# Minibinder design against a Saprospirales type I restriction enzyme R protein

The target was the type I restriction enzyme R protein N-terminal domain-containing protein from Saprospirales.

Target sequence: MEINIDLLRYKDQLRVKRQADKRLIFDRIRKKWLVLQPEEMVRQLILEYLLQERGYNSNRISMERGLKVNTLDRRFDLLVYDKEVKPYLLIECKAPQVKISQAVFEQVSWYNSSLQVPYLMVTNGRENYCCWMDYEAKSYRFLDAVPDPG

Starting binder: HEMTDEELEQEGAKANGLALAKVAKIYQYLDRMKKKGKLDKKFEREFRAYLKEASDEFDRIQDLKLGPRATYEIHTRLLRKVKKLEARI

Folding the sequences together gives this model.
């Protein structure tokens, strides 16, 4: 079941600038300028949606970390923590041309299962899928909305 | 010697991210030890209270924008507090 989100509604909130022959986009979580790539634009758009429409707290959001000390060997795009600072919502962002199949979704859930997030989302900026994860039953259920902050 | 506003913002953001990761790991440790029956009930209650106090600091910045230095000081103070808690386990 797909969640319909008009992410382009937030495009004017993005900070973009030109430097030499490259375009840069500002990451407001890490406070740094990144090379503007399609996947990065999706990532910043979903971030603005969470902050402006869904009431999430930016201080409880972590952007892509290359942590080899973690239990996971993989990077995540966005990790949202709940009010007890437990992993709560994991969001994987893809470039718009990447189709989101059930195989893509299950691959993301497999690689990030050690985080034990109750909610998992995959987006390419046009297609949005979010699941509630039941690790005890080893099952998941697609949602019709992005969850509220935990 | 003296940090610019941009440097304060970046270092503060880095400190916040590290604090989040450390608090999450502490909760995972406590949950694991509780499942094993290796967590003293009095210690758990007192430690979780300190941990909750630290966790609530992530909510201080809501609708008001603090200046770069104040934000940096809040995040770095929080990181130091969390490191002290981490060292006790």
């Amino acid at each position: 079941m797909e969640i319909n989100i008009d992410l382009l509604r937030y495009k004017d909130q993005l900070r973009v600038k030109r430097q030499a022959d490259k375009r840069l986009i500002f990451d407001r979580i890490r406070k740094k300028w990144l090379v503007l790539q399609p996947e990065e634009m999706v990532r910043q758009l979903i971030l603005e949606y969470l902050l402006q429409e869904r009431g999430y707290n930016s201080n409880r959001i972590s952007m892509e970390r290359g942590l080899k000390v973690n239990t996971l060997d993989r990077r995540f795009d966005l990790l949202v923590y709940d009010k007890e600072v437990k992993p709560y919502l994991l969001i994987e962002c893809k470039a718009p041309q990447v189709k989101i199949s059930q195989a893509v979704f299950e691959q993301v859930s497999w690689y990030n299962s050690s985080l034990q997030v109750p909610y998992l989302m995959v987006t390419n900026g046009r297609e949005n899928y979010c699941c509630w994860m039941d690790y005890e039953a080893k099952s998941y259920r697609f949602l019709d909305a992005v969850p509220d902050p935990g | 010697h003296e940090m610019t506003d941009e440097e304060l913002e970046q270092e503060g953001a880095k400190a916040n991210g590290l604090a989040l990761a450390k608090v999450a790991k502490i909760y995972q440790y406590l949950d694991r030890m509780k499942k094993k029956g290796k967590l003293d009930k009095k210690f758990e209650r007192e430690f979780r209270a300190y941990l909750k106090e630290a966790s609530d600091e992530f909510d201080r910045i809501q609708d008001l924008k603090l200046g770069p230095r104040a934000t940096y000081e809040i995040h770095t103070r929080l990181l130091r507090k969390v490191k002290k808690l981490e060292a006790r386990i």

All structures and effects on binding were computed predictions, and none was measured.

## 1. N16D and Y27S

Predicted binding after N16D and Y27S was much weaker than for the starting design, which remained the reference. On binder helix 1, N16 had hydrogen-bonded to the backbone of target N59, and Y27 had rested against target E84 and K86. Aspartate lacks the amide donor and serine the ring, but the candidate could not be placed reliably, leaving the cause open.

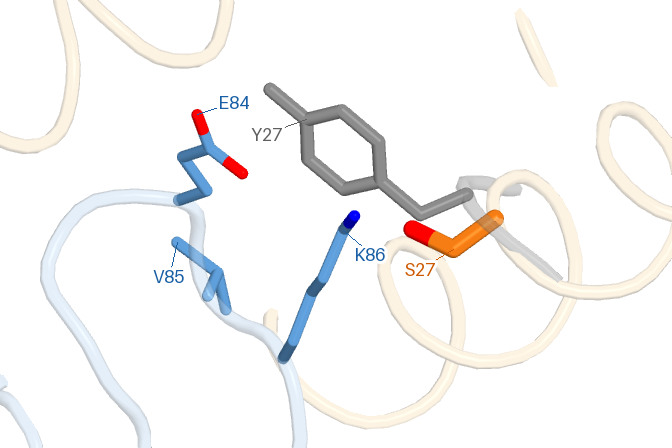
Y27S overlaid on the reference pose near target E84, V85 and K86, with the old side chain gray, the new one orange and target residues blue. Throughout, dashed lines are the polar contacts of just the one model drawn; some don't hold up in repeat predictions, and the text doesn't count them.

## 2. Y27V and S55D

For the Y27V and S55D candidate, predicted affinity improved greatly, and it became the reference. On binder helix 2, D55 kept serine's backbone hydrogen bond to target R60, added a salt bridge to it and touched target K83. An acid plausibly suited these basic loop residues. However, V27 also traded target E84 and K86 for P87, and binder L20, L51 and I61 gained contacts, so neither edit could take sole credit.

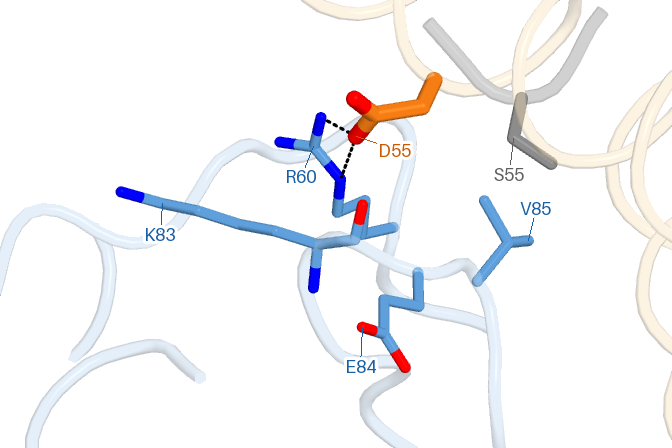
S55D beside target R60, K83, E84 and V85.

## 3. D55M and Q62M

D55M with Q62M amounted to a large downgrade in modelled binding. Binder M55 lay against target R60 and V85 but lost both the salt bridge and the hydrogen bond, while M62 gave up glutamine's contact with target N57. Nonpolar side chains probably suited this polar patch poorly.

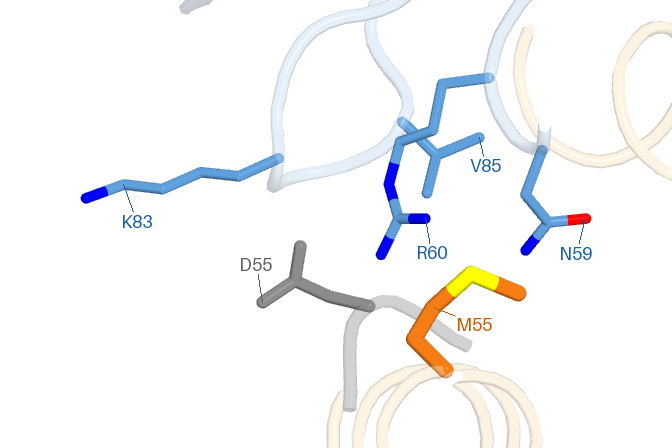
D55M beside target N59, R60, K83 and V85.

## 4. A24R and V27Y

The binder received A24R and V27Y, and the predicted outcome was an improvement, making this the reference. On helix 1, A24 had touched only target Y81. The longer R24 formed a salt bridge with target E64, hydrogen-bonded to Y81 and lay against L79, Y81 and P87. The restored Y27 left target P87, hydrogen-bonded to the E84 backbone and leaned on K86. Together these gains apparently outweighed hydrogen bonds lost at binder L20 and Q28.

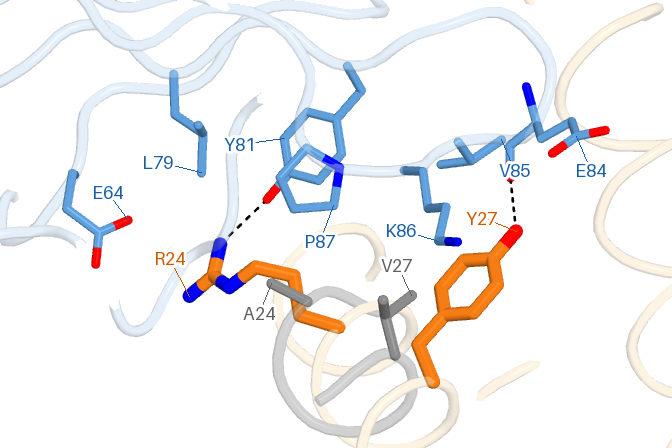
A24R and V27Y among target E64, L79, Y81, E84, V85, K86 and P87.

## 5. I61S and Q62N

I61S and Q62N were expected to leave binding about unchanged, so the reference stood. On binder helix 2, S61 only grazed target N59, where isoleucine had packed, while N62 kept an amide against target N57. A new backbone hydrogen bond from binder F58 to target N59 may have compensated.

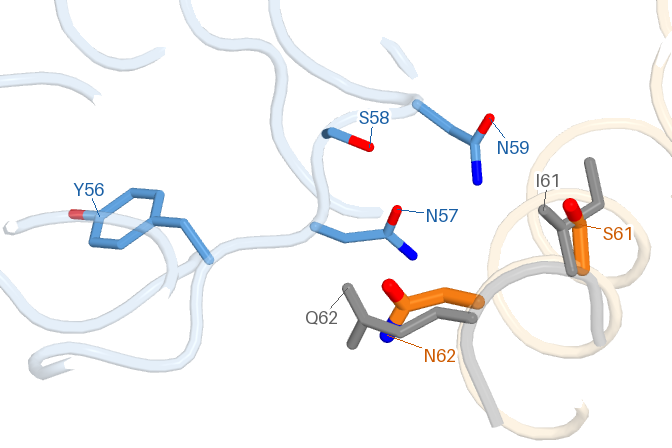
Q62N and I61S beside target Y56, N57, S58 and N59.

## 6. Q10E and V23T

According to the prediction, Q10E and V23T made the binder no better or worse at holding the target, and neither was kept. Binder Q10 had packed against target K31, whereas E10 merely brushed R30, K31 and K32, forming no salt bridge despite their opposite charge. Binder T23, similar in shape to valine, preserved the contact with target V85.

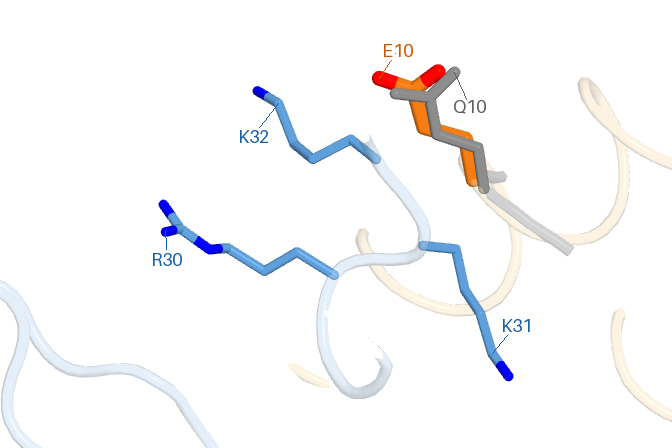
Q10E near target R30, K31 and K32.

## 7. N16S and L20M

Predicted binding after N16S and L20M was about the same, and the reference stayed. The shorter binder S16 lost the hydrogen bond to target N59, suggesting that bond was dispensable here. Binder M20 kept leucine's nonpolar contact with target Y81 and reached V85, which binder V23 stopped touching.

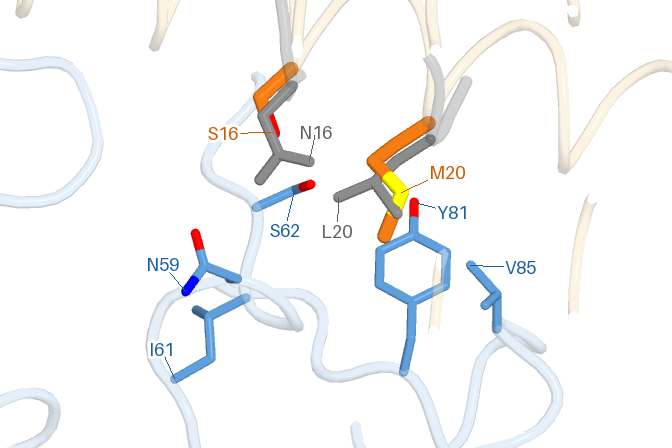
L20M and N16S near target N59, I61, S62, Y81 and V85.

## 8. F58A and D59P

For the F58A and D59P candidate, predicted affinity declined sharply, and no dependable pose emerged. Binder F58 had packed against target N59, R60 and V85, and binder D59 had formed a salt bridge with R60. The edits removed both ring and charge, and proline may also have distorted helix 2.

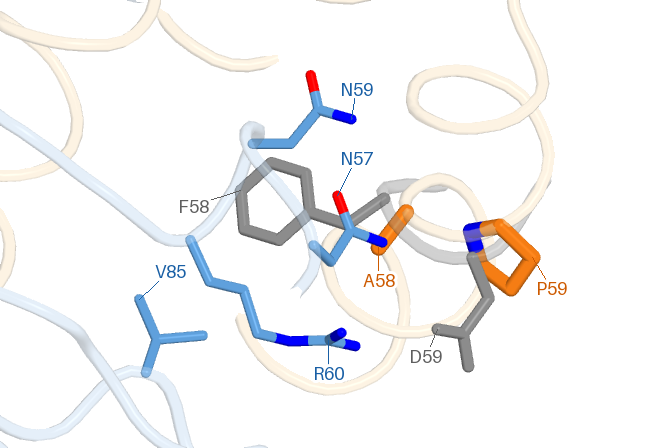
F58A and D59P overlaid on the reference pose near target N57, N59, R60 and V85.

## 9. Q10E and Y27G

Q10E with Y27G was a neutral pair for modelled binding and was not adopted. Binder E10 again only skimmed target R30, K31 and K32. Binder G27 lost tyrosine's contacts with target E84 and K86, while R24 gained one with target L115. The tyrosine therefore seemed optional, pointing to R24 as the likelier source of candidate 4's gain.

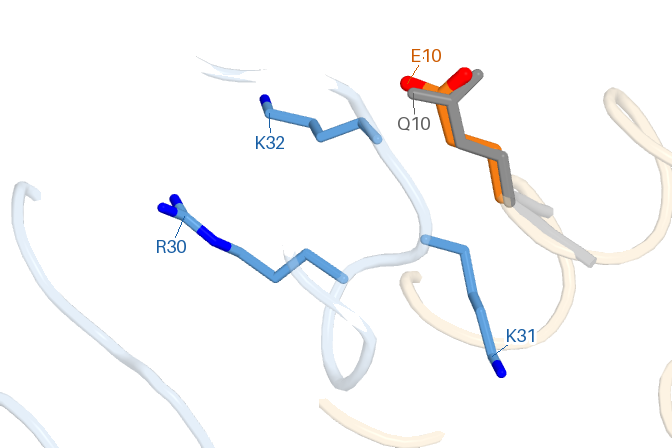
Q10E beside target R30, K31 and K32.

## 10. A13D and Y27K

A13D and Y27K were introduced, and the predicted outcome was a steep decline, with no trustworthy pose. Binder A13 had sat against target R30 and K31, where aspartate may have been too bulky despite its complementary charge. Binder K27 also put a positive charge where tyrosine had met target K86, so either edit could have been responsible.

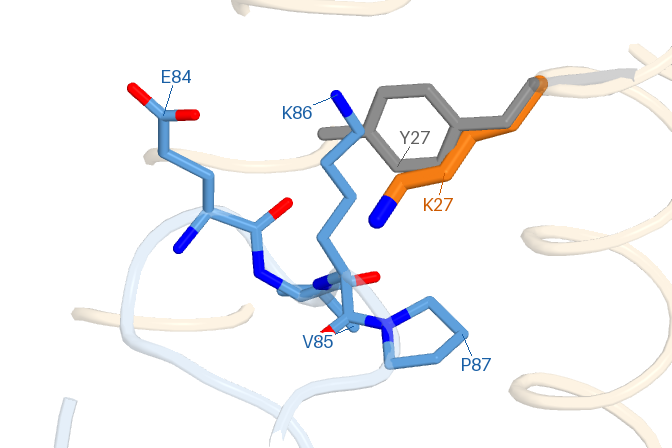
Y27K overlaid on the reference pose near target E84, V85, K86 and P87.

## 11. A13T and L51Y

A13T and L51Y were expected to weaken binding greatly, and the binder's position became uncertain. Both edits enlarged side chains already touching the target: A13 at target R30 and K31, and L51, on helix 2, at target V85. Crowding was a possible explanation, and branched threonine also favors helices less than alanine.

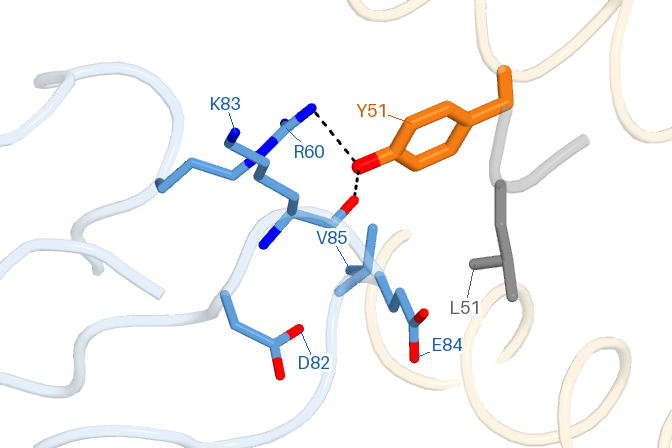
L51Y near target R60, D82, K83, E84 and V85.

## 12. Y27Q and Q62M

According to the prediction, Y27Q and Q62M made the binder far worse at holding the target, leaving no reliable pose. Binder Y27 had met target E84 and K86, and Q62 had met target N57. Since glycine had been tolerated at position 27, suspicion fell on M62, shared with candidate 3, though it was never tested alone.

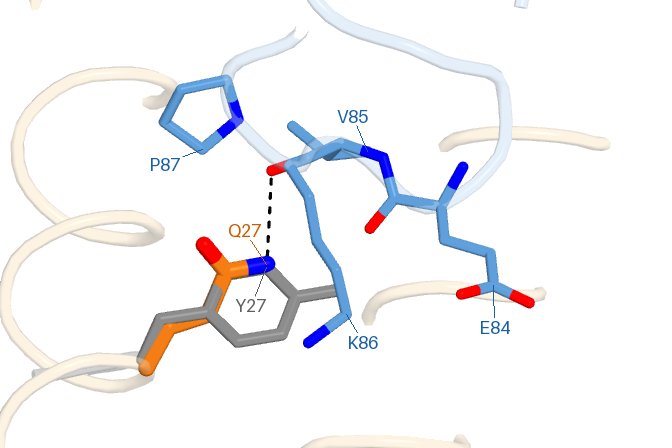
Y27Q near target E84, V85, K86 and P87.

## 13. A13T and D59L

Predicted binding after A13T and D59L was much weaker, and no convincing complex formed. Binder T13 again added bulk where alanine had fitted against target R30 and K31, while binder L59 could not replace aspartate's salt bridge to target R60. Either might have unseated the binder.

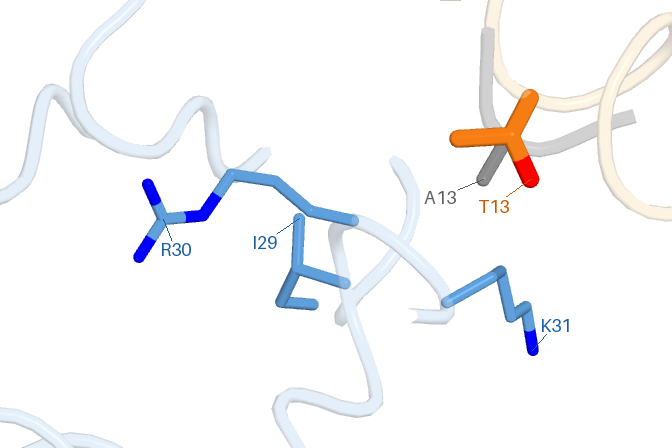
A13T near target I29, R30 and K31.

## 14. L20R and I61T

For the L20R and I61T candidate, predicted affinity fell heavily, and the pose was unresolved. Binder L20 had packed against target Y81, and binder I61 against target N59. With serine already tolerated at 61, the likelier problem was a charge at 20, where nonpolar leucine and methionine had both fitted.

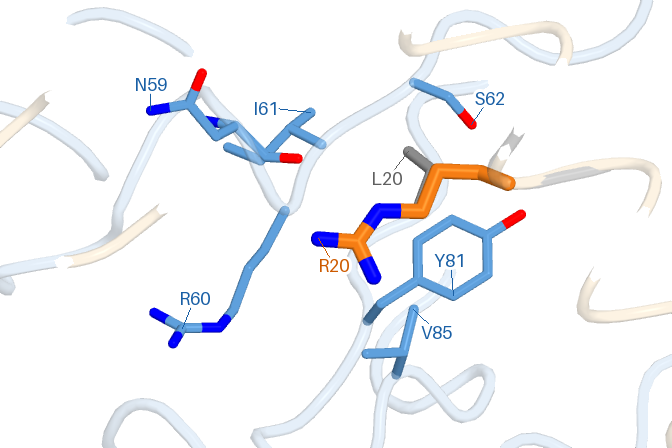
L20R overlaid on the reference pose near target N59, R60, I61, S62, Y81 and V85.

## 15. Q62H and K84R

Q62H with K84R was roughly neutral for modelled binding, so the reference held. Binder H62, polar like glutamine, stayed against target N57. Binder position 84, on helix 3, made no lasting target contact as either lysine or arginine.

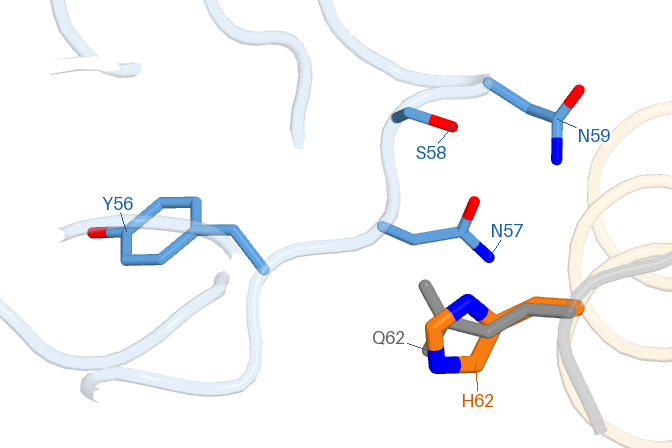
Q62H beside target Y56, N57, S58 and N59.

## 16. F58V and D59L

The binder was given F58V and D59L, and the predicted outcome was a large decline, without a credible pose. Valine was probably too short to span target N59, R60 and V85 as binder F58 had, and leucine removed the acid paired with target R60. As in candidate 8, the two effects were inseparable.

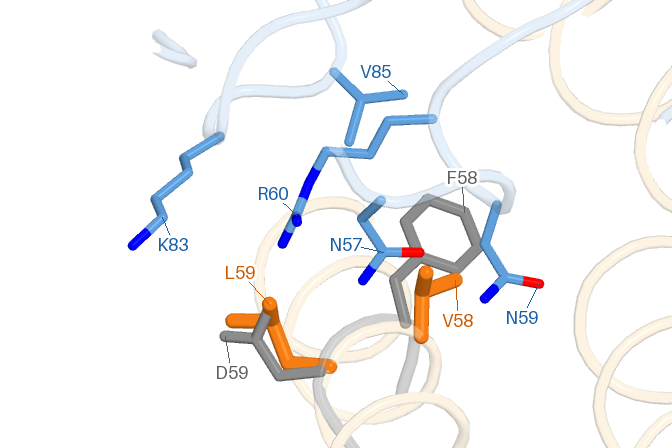
F58V and D59L overlaid on the reference pose near target N57, N59, R60, K83 and V85.

## 17. E9I and L51F

E9I and L51F were expected to weaken binding substantially, and the pose shifted. Binder I9 lost glutamate's contact with target K31, and F51 lost leucine's with target V85. Binder R24 also stopped packing against target Y81, and F58 against V85. As with L51Y, an aromatic ring may have been too large.

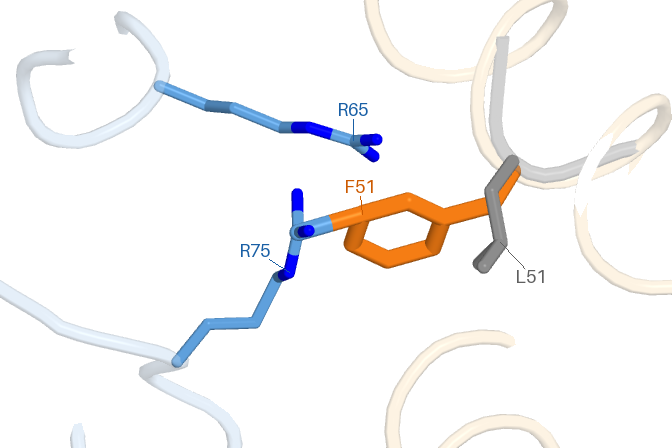
L51F with the old binder overlaid on the new pose, near target R65 and R75.

## What this target wants from a binder

The best design was candidate 4, predicted to bind far better than the start. With Y27 restored, it differed only by A24R and S55D.

Final binder: HEMTDEELEQEGAKANGLALAKVRKIYQYLDRMKKKGKLDKKFEREFRAYLKEADDEFDRIQDLKLGPRATYEIHTRLLRKVKKLEARI

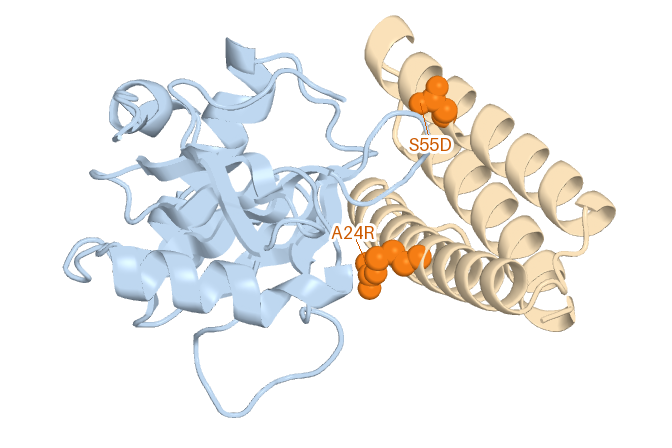
The final complex, with the target pale blue, the binder pale orange and side chains differing from the start as orange spheres.

The predictions favored acids at binder positions 55 and 59 to pair with target R60, and phenylalanine at 58 against target N59, R60 and V85. They also favored arginine at 24, reaching target E64 across Y81. Around these, they preferred small alanine at 13, leucine or methionine at 20, leucine at 51 and a polar residue at 62. Binder positions 10, 16, 23, 27 and 61 each tolerated at least one substitution.

The predictions disfavored nonpolar replacements at binder positions 55, 59 and 62, smaller residues at 58, larger ones at 13 or 51, and charge at 20. Because every candidate carried two edits, these preferences for individual positions remained inferences.